User: The target is a MoaD/ThiS family protein from Chloroflexota.

Target sequence: MPTLRIPTHLRSHTEEQREVRVSGDTVAKILADFATRYPAVRPHVFDENGELRPFVNLFLNDEDVRFLQGTETHVNEDDRLMLLSTVAGG

Starting nanobody, numbered sequentially: QVQLVESGGGVVQAGGSLRLSCAASGSTSRILIMAWYRQAPGNVRRLVAAISRSGTSSNYEDSVRGRFTISRDNAENTVSLQMNSLKPEDTAIYYCNVHVVDEDTDEYSQSWGQGTQVTVSS

In silico complex, binder last:
């Protein structure tokens, strides 16, 4: 099962887990599984159209999925995903 | 934290070339995305090009596509921008930018260089 690393400020919505196992062979399916199991994350992660919010980035093995095939990017069993929120930068 | 040192700016005639370079140092975090932004007088800072950690994927502002090439060297923690076929409208301060994640806290942040001036004369 691939894993999804959770940013600190969302962990209260994922039972205080730093990392969760997720199901799916595409990014879209992974995100759907994640949001189905933890519905309270939806307003923090997705906009009204169901797309990732601009401040939210998803990385697959340290590659931003927007550099790949976006939500259609293929996900393997050993893959590691990170959900990261941009904070104010310098 | 990450310190960024830009180089390679200057004055060049239209149609000419420049190569910008940016070295990242002092990082205890993982550098994910490296990018170049530019700010022309009276305008907001805008993305010029960004490159993924593996260096295999990159994107470009439409106006520079085909003329500029971004590259990175992870052994040296550097990002470069090869700028060819320069036009007067490319005149701007160019800023190096990196996206980093703290391996212990998963905090995601950006760092910026001080900028290097590029001036393209007609």
């Amino acid at each position: 099962m691939p894993t999804l690393r959770i940013p600190t400020h969302l962990r209260s919505h994922t039972e205080e887990q730093r990392e969760v196992r997720v199901s799916g062979d595409t990014v879209a399916k992974i995100l759907a599984d994640f949001a189905t199991r933890y519905p309270a994350v939806r307003p923090h992660v997705f906009d009204e159209n169901g797309e990732l919010r601009p401040f939210v980035n998803l990385f697959l093995n340290d590659e931003d999925v927007r550099f790949l095939q976006g939500t259609e990017t293929h996900v393997n069993e050993d893959d590691r995903l990170m959900l990261l929120s941009t904070v104010a930068g310098g | 934290q990450v310190q960024l040192v830009e180089s390679g700016g200057g004055v060049v005639q239209a149609g000419g070339s420049l190569r910008l370079s940016c070295a990242a140092s002092g990082s205890t975090s993982r550098i994910l995305i490296m990018a170049w932004y530019r700010q022309a007088p009276g305008n907001v800072r805008r993305l010029v090009a960004a490159i993924s950690r593996s260096g295999t994927s990159s994107n470009y502002e439409d106006s520079v596509r085909g003329r500029f090439t971004i590259s990175r060297d992870n052994a040296e923690n550097t990002v470069s921008l090869q700028m060819n076929s320069l036009k007067p409208e490319d005149t701007a301060i160019y800023y190096c930018n990196v996206h980093v994640v703290d391996e212990d806290t998963d905090e995601y942040s950006q760092s910026w260089g001080q900028g290097t001036q590029v001036t393209v004369s007609s």

Every structure and outcome discussed here is computed rather than measured.

In the first round, what do the nanobody changes S54V, D104N and Y108N do?

Expert: Predicted affinity falls. Originally, S54 in CDR2 hydrogen-bonds to the target's E63. In CDR3, D104 grazes the target's R18, and Y108 lies against its N57, F59, L84, S85 and T86. The variant has no reliable pose. Losing the broad aromatic contact is a plausible cause, but the three effects cannot be separated. The start remains the running best.

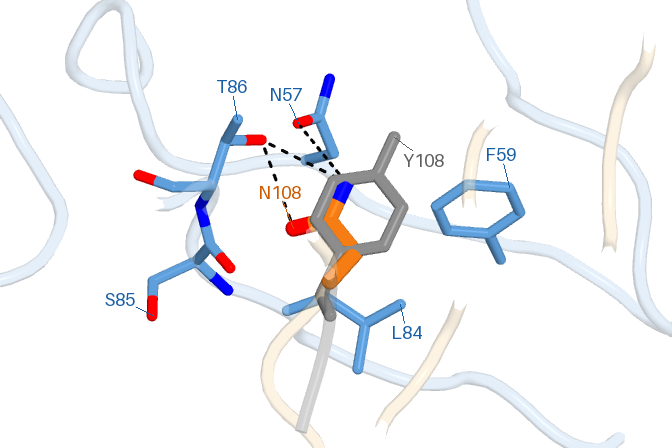
Y108N beside target N57, F59, L84, S85 and T86, with the old side chain gray, the new one orange and target residues blue. Dashes in these pictures mark polar contacts in a single prediction; the text follows the consensus of the predictions, so the two can differ.

User: What about I33L with S54H?

Expert: The pair is predicted to destabilize the complex and is dropped. I33 in CDR1 sits against the target's F59, D64 and F67, while S54 bonds to its E63. Leucine branches differently and histidine is much bulkier than serine, so either might spoil the fit, though the new contacts cannot be modelled with confidence.

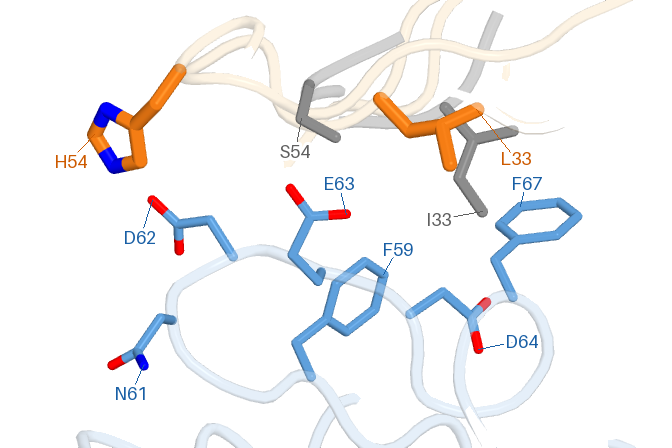
I33L and S54H near target F59, D62, E63, D64 and F67.

User: How does R30P fare alone?

Expert: Predicted affinity falls, so R30 stays. This CDR1 arginine rests against the target's D62 and forms a salt bridge with it. Proline removes the charge and constrains the backbone. Either could matter, and the variant's placement is too uncertain to say which.

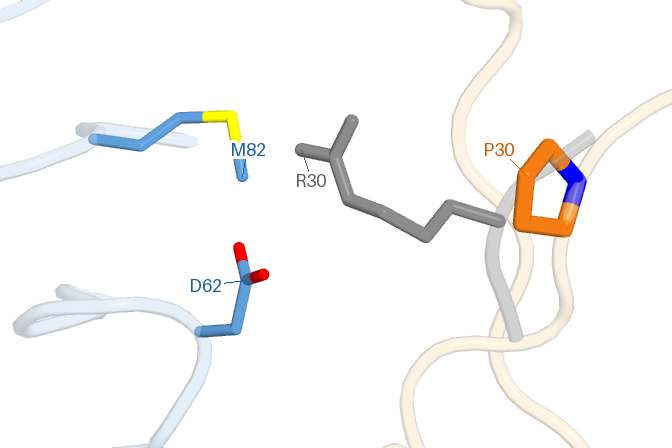
R30P with target D62 and M82.

User: And R30G, S54R and Y108F together?

Expert: They are predicted to destabilize the complex, and none is kept. No dependable pose emerges. Glycine cannot form the salt bridge to the target's D62, arginine replaces a small hydrogen-bonding partner of its E63, and phenylalanine keeps the ring that meets its F59 and L84 but lacks the hydroxyl. This round cannot show whether that hydroxyl matters.

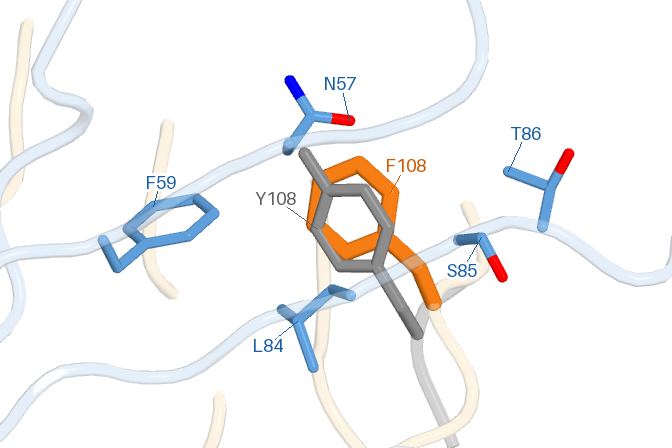
Y108F among target N57, F59, L84, S85 and T86.

User: What happens with R53S?

Expert: Predicted affinity rises, making this the running best. In CDR2, R53 leans on the target's D62 and forms a salt bridge. Serine instead hydrogen-bonds to the backbone of D62 and adds a backbone hydrogen bond with the target's E63. A small polar residue seems to fit this loop better, even at the price of a charge pair.

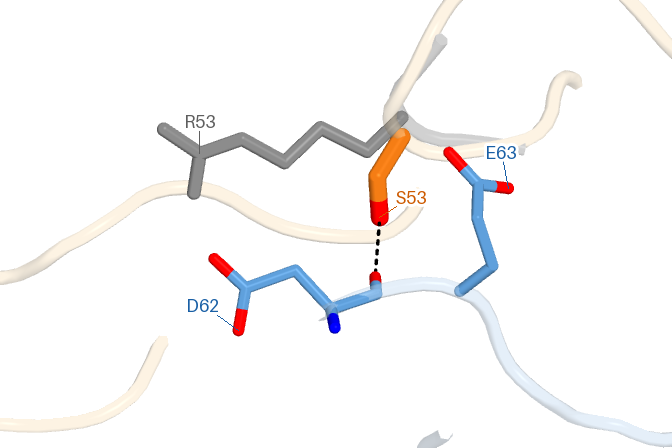
R53S next to target D62 and E63.

User: With S53 in place, what do R30S and D104T do?

Expert: Predicted affinity falls, and both are discarded. The salt bridge from R30 to the target's D62 disappears, and serine finds no lasting partner. Binder position 104 only brushes the target's R18 either way. Elsewhere, binder L32 loses contact with target D62, S53 loses its backbone bond with target E63, and D106 stops resting on target R5. The arginine's removal is the likelier cause, since it may steady neighboring contacts.

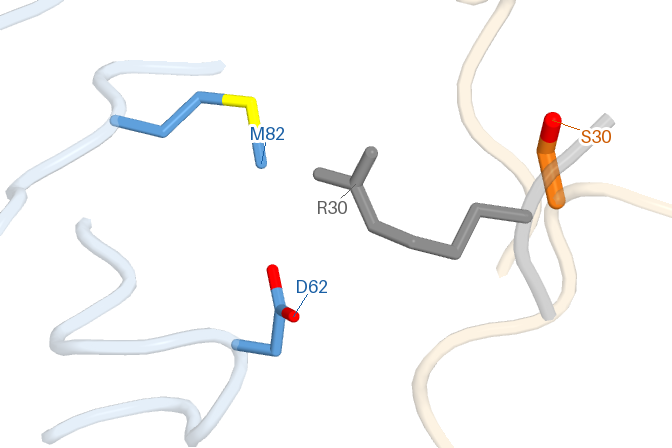
R30S with target D62 and M82.

User: What does V101A do?

Expert: It is predicted to destabilize the complex, so valine stays. In the running best, this CDR3 residue lightly touches the target's L84, whereas alanine just reaches its M82. Binder E107 gains a hydrogen bond to target T8, which apparently does not make up for the reduced cover over a hydrophobic strand.

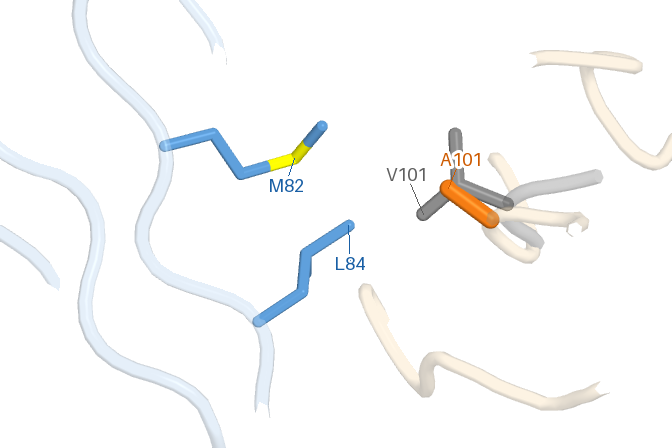
V101A near target M82 and L84.

User: How about S57Y?

Expert: This change is predicted to stabilize the complex and joins the running best. Serine at this CDR2 position contacts the target's F67, while tyrosine spans both F67 and L68 on that helix. Covering more hydrophobic surface probably explains the gain, even though binder D106 no longer rests against target R5.

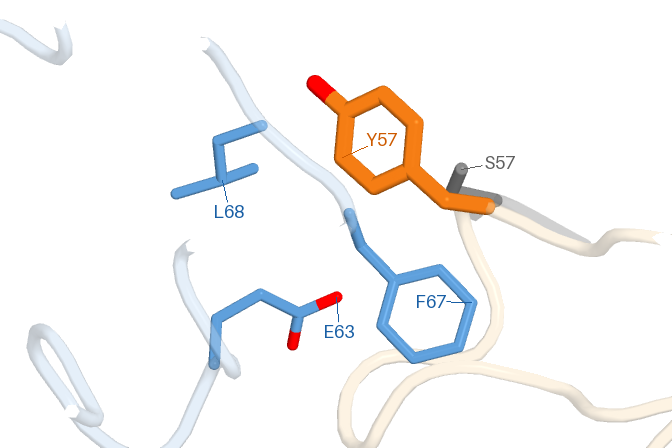
S57Y beside target E63, F67 and L68.

User: What if I33L is now made by itself?

Expert: Predicted affinity falls sharply, and I33 is retained. Isoleucine nestles against the target's F59, D64 and F67, but with leucine the nanobody cannot be placed reliably. The two have the same size and similar hydrophobicity, which suggests that this spot depends on isoleucine's shape, with its branch close to the backbone.

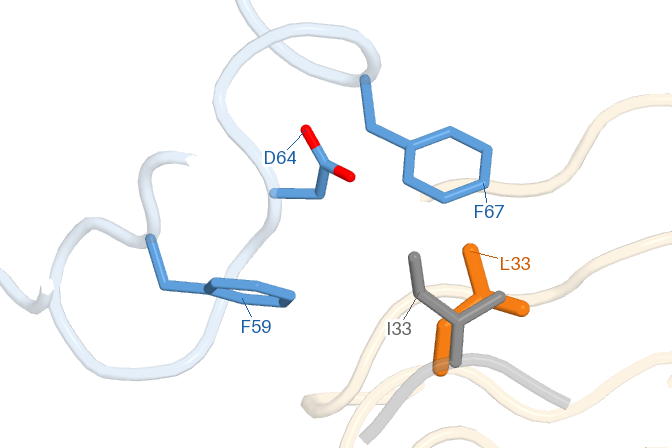
I33L with target F59, D64 and F67.

User: And S109I?

Expert: Predicted affinity is essentially unchanged, so the running best keeps serine. S109 in CDR3 has no persistent target contact, and isoleucine only skims the target's G90. There seems to be little here for a hydrophobic side chain to bury.

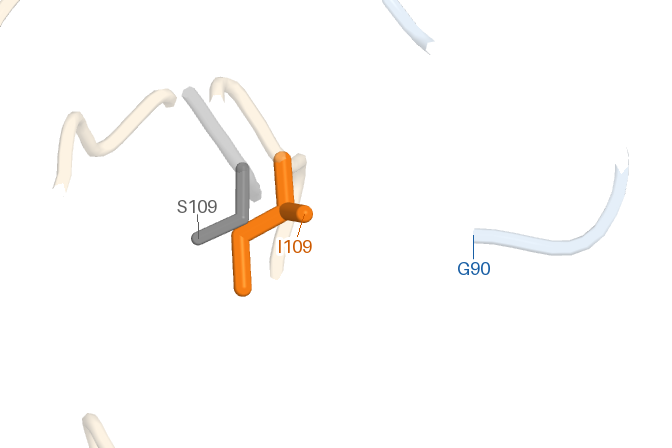
S109I near target G90.

User: What comes of H99Y?

Expert: It is predicted to destabilize the complex greatly and is rejected. H99 in CDR3 makes only glancing contact with the target's T86, and the tyrosine variant has no trustworthy pose. That light contact does not explain so large a loss. The bigger ring may crowd the interface or disturb the loop.

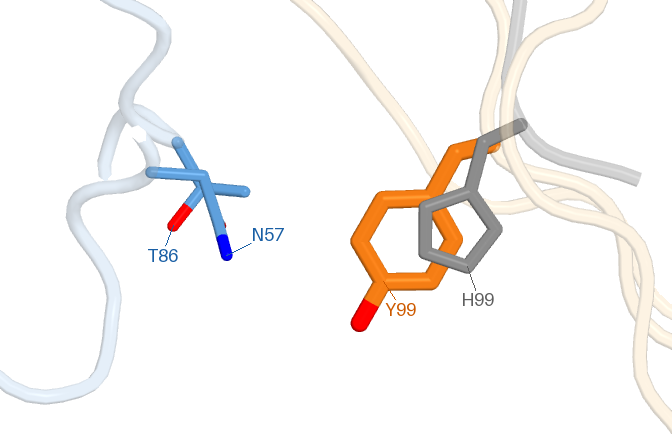
H99Y with target N57 and T86.

User: What about Y57F plus D106S?

Expert: Predicted affinity falls, and neither carries forward. Phenylalanine preserves tyrosine's contacts with the target's F67 and L68. In CDR3, however, D106 gives up salt bridges to the target's R5, R11 and R18, and serine offers only a contact with its P7. That exchange looks like the main cost, although it is not tested alone.

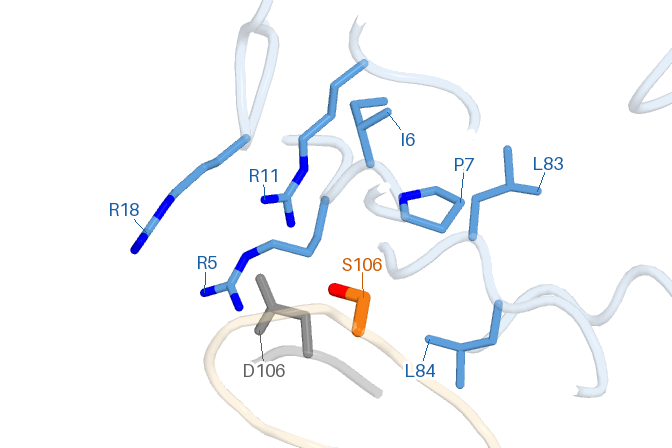
D106S among target R5, P7, R11 and R18.

User: How does I51L turn out?

Expert: Predicted affinity falls steeply, so I51 remains. This CDR2 residue hardly reaches the target's F67, and leucine has no stable contact. Binder S53 loses its backbone bond with target E63, while L32 gains contact with target M82 and Y57 with target E63. These small shifts do not readily account for the result. I51 may support the shape of CDR2.

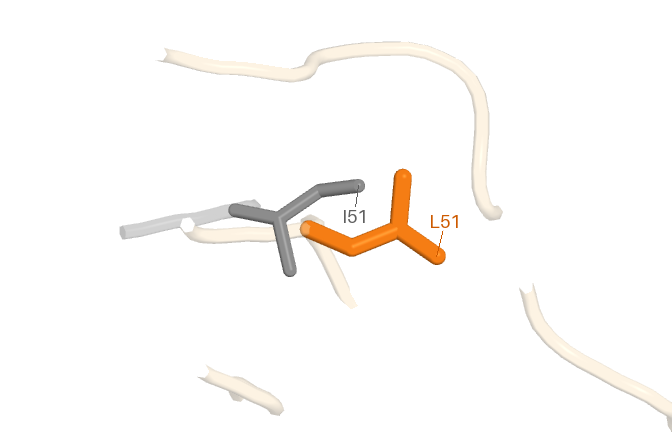
I51L, with no target residue close enough to be drawn.

User: What do V100A and E103D do together?

Expert: They are predicted to stabilize the complex, and both CDR3 changes enter the running best. Position 100 has no steady target contact before or after, and position 103 keeps its backbone hydrogen bond with the target's R18. Elsewhere, binder A50 now meets target F67, and binder R30 no longer lies near the like-charged target R5. A subtle reseating could be responsible, but neither change can be credited individually.

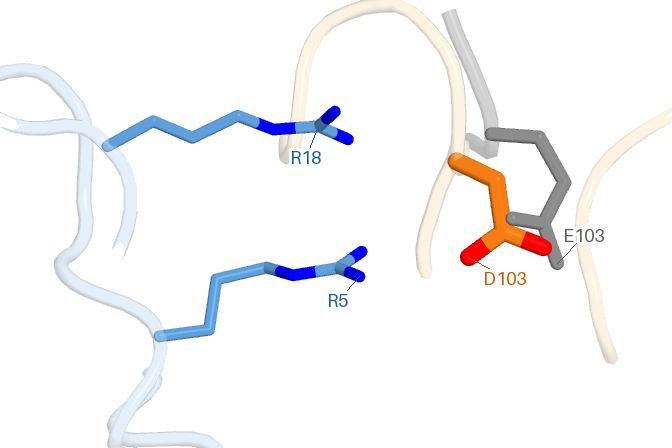
E103D beside target R5 and R18.

User: And A50I?

Expert: Predicted affinity falls, so alanine is kept. Both residues touch the target's F67 from CDR2, but isoleucine costs three other contacts: binder I33 with target D64, Y57 with target L68, and Y108 with target N57. The extra bulk probably props the surfaces apart.

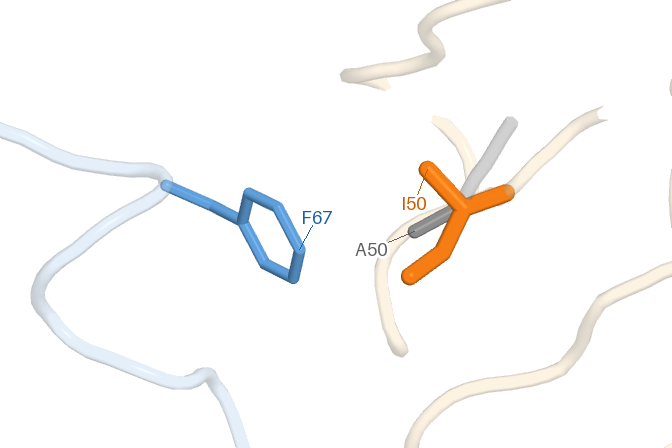
A50I next to target F67.

User: What is the effect of I33T with Y57E?

Expert: The pair is predicted to destabilize the complex severely and is dropped. Both new residues still touch the target's F67, but threonine loses its F59 and D64, and glutamate loses its L68. The nanobody shifts, and CDR3 loses contacts with the target's L84, R18 and N57. Polar replacements seem poorly suited to this hydrophobic patch, and glutamate may also be repelled by the acidic loop nearby.

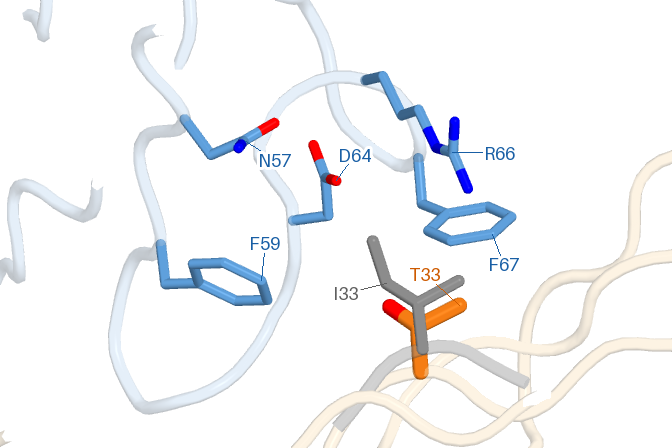
I33T near target F59, D64 and F67.

User: What about T56K, D102N and D106L?

Expert: Predicted affinity rises, and all three join the running best. Positions 56 in CDR2 and 102 in CDR3 make no lasting target contact in either form. D106 touches the target's R5 and forms salt bridges with its R5, R11 and R18, whereas leucine settles against its R5, I6, P7, M82 and L84.

The backbone bond of binder D103 moves from target R18 to R5, and binder D104 gains one with target R11. Against that, binder L32 loses target D62, A50 loses target F67, and R30 again approaches target R5. Burying leucine plausibly outweighs the lost salt bridges, although the other two changes may contribute.

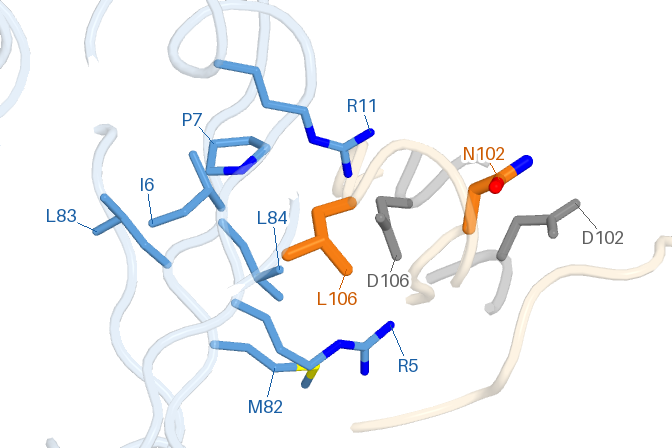
D106L and D102N with target R5, I6, P7, R11, M82 and L84.

User: Which design is best overall?

Expert: It carries R53S, T56K, S57Y, V100A, D102N, E103D and D106L. Its predicted affinity is far above that of the start, and its interface is modelled with confidence.

Final sequence: QVQLVESGGGVVQAGGSLRLSCAASGSTSRILIMAWYRQAPGNVRRLVAAISSSGKYSNYEDSVRGRFTISRDNAENTVSLQMNSLKPEDTAIYYCNVHAVNDDTLEYSQSWGQGTQVTVSS

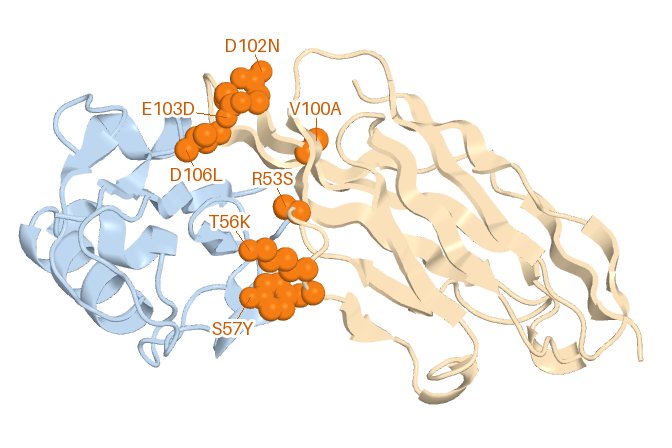
The whole final complex, with the target pale blue, the binder pale orange and side chains that differ from the start as orange spheres.

User: What does this target want from a binder?

Expert: The predictions favor closely fitted hydrophobic contacts. Binder I33 and an aromatic residue at 57 cover the target's F59, F67 and L68. Binder V101, L106 and Y108 gather around the target's L84, with leucine also reaching its I6 and P7.

Polar contacts complete the predicted interface. Binder serines at 52, 53 and 54 hydrogen-bond to the target's loop at D62 and E63, and binder R30 pairs with that D62. Binder D103 and D104 form salt bridges with target R5 and R18, respectively, while binder T105 bonds to the backbone of target T8.

The predictions disfavor leucine at binder positions 33 and 51, extra bulk at 50 and 99, and trimming V101. Every variant replacing R30, S54 or Y108 also loses predicted affinity, although the last two are only changed alongside others. Fit appears to matter more than simply adding charge pairs or hydrophobic bulk.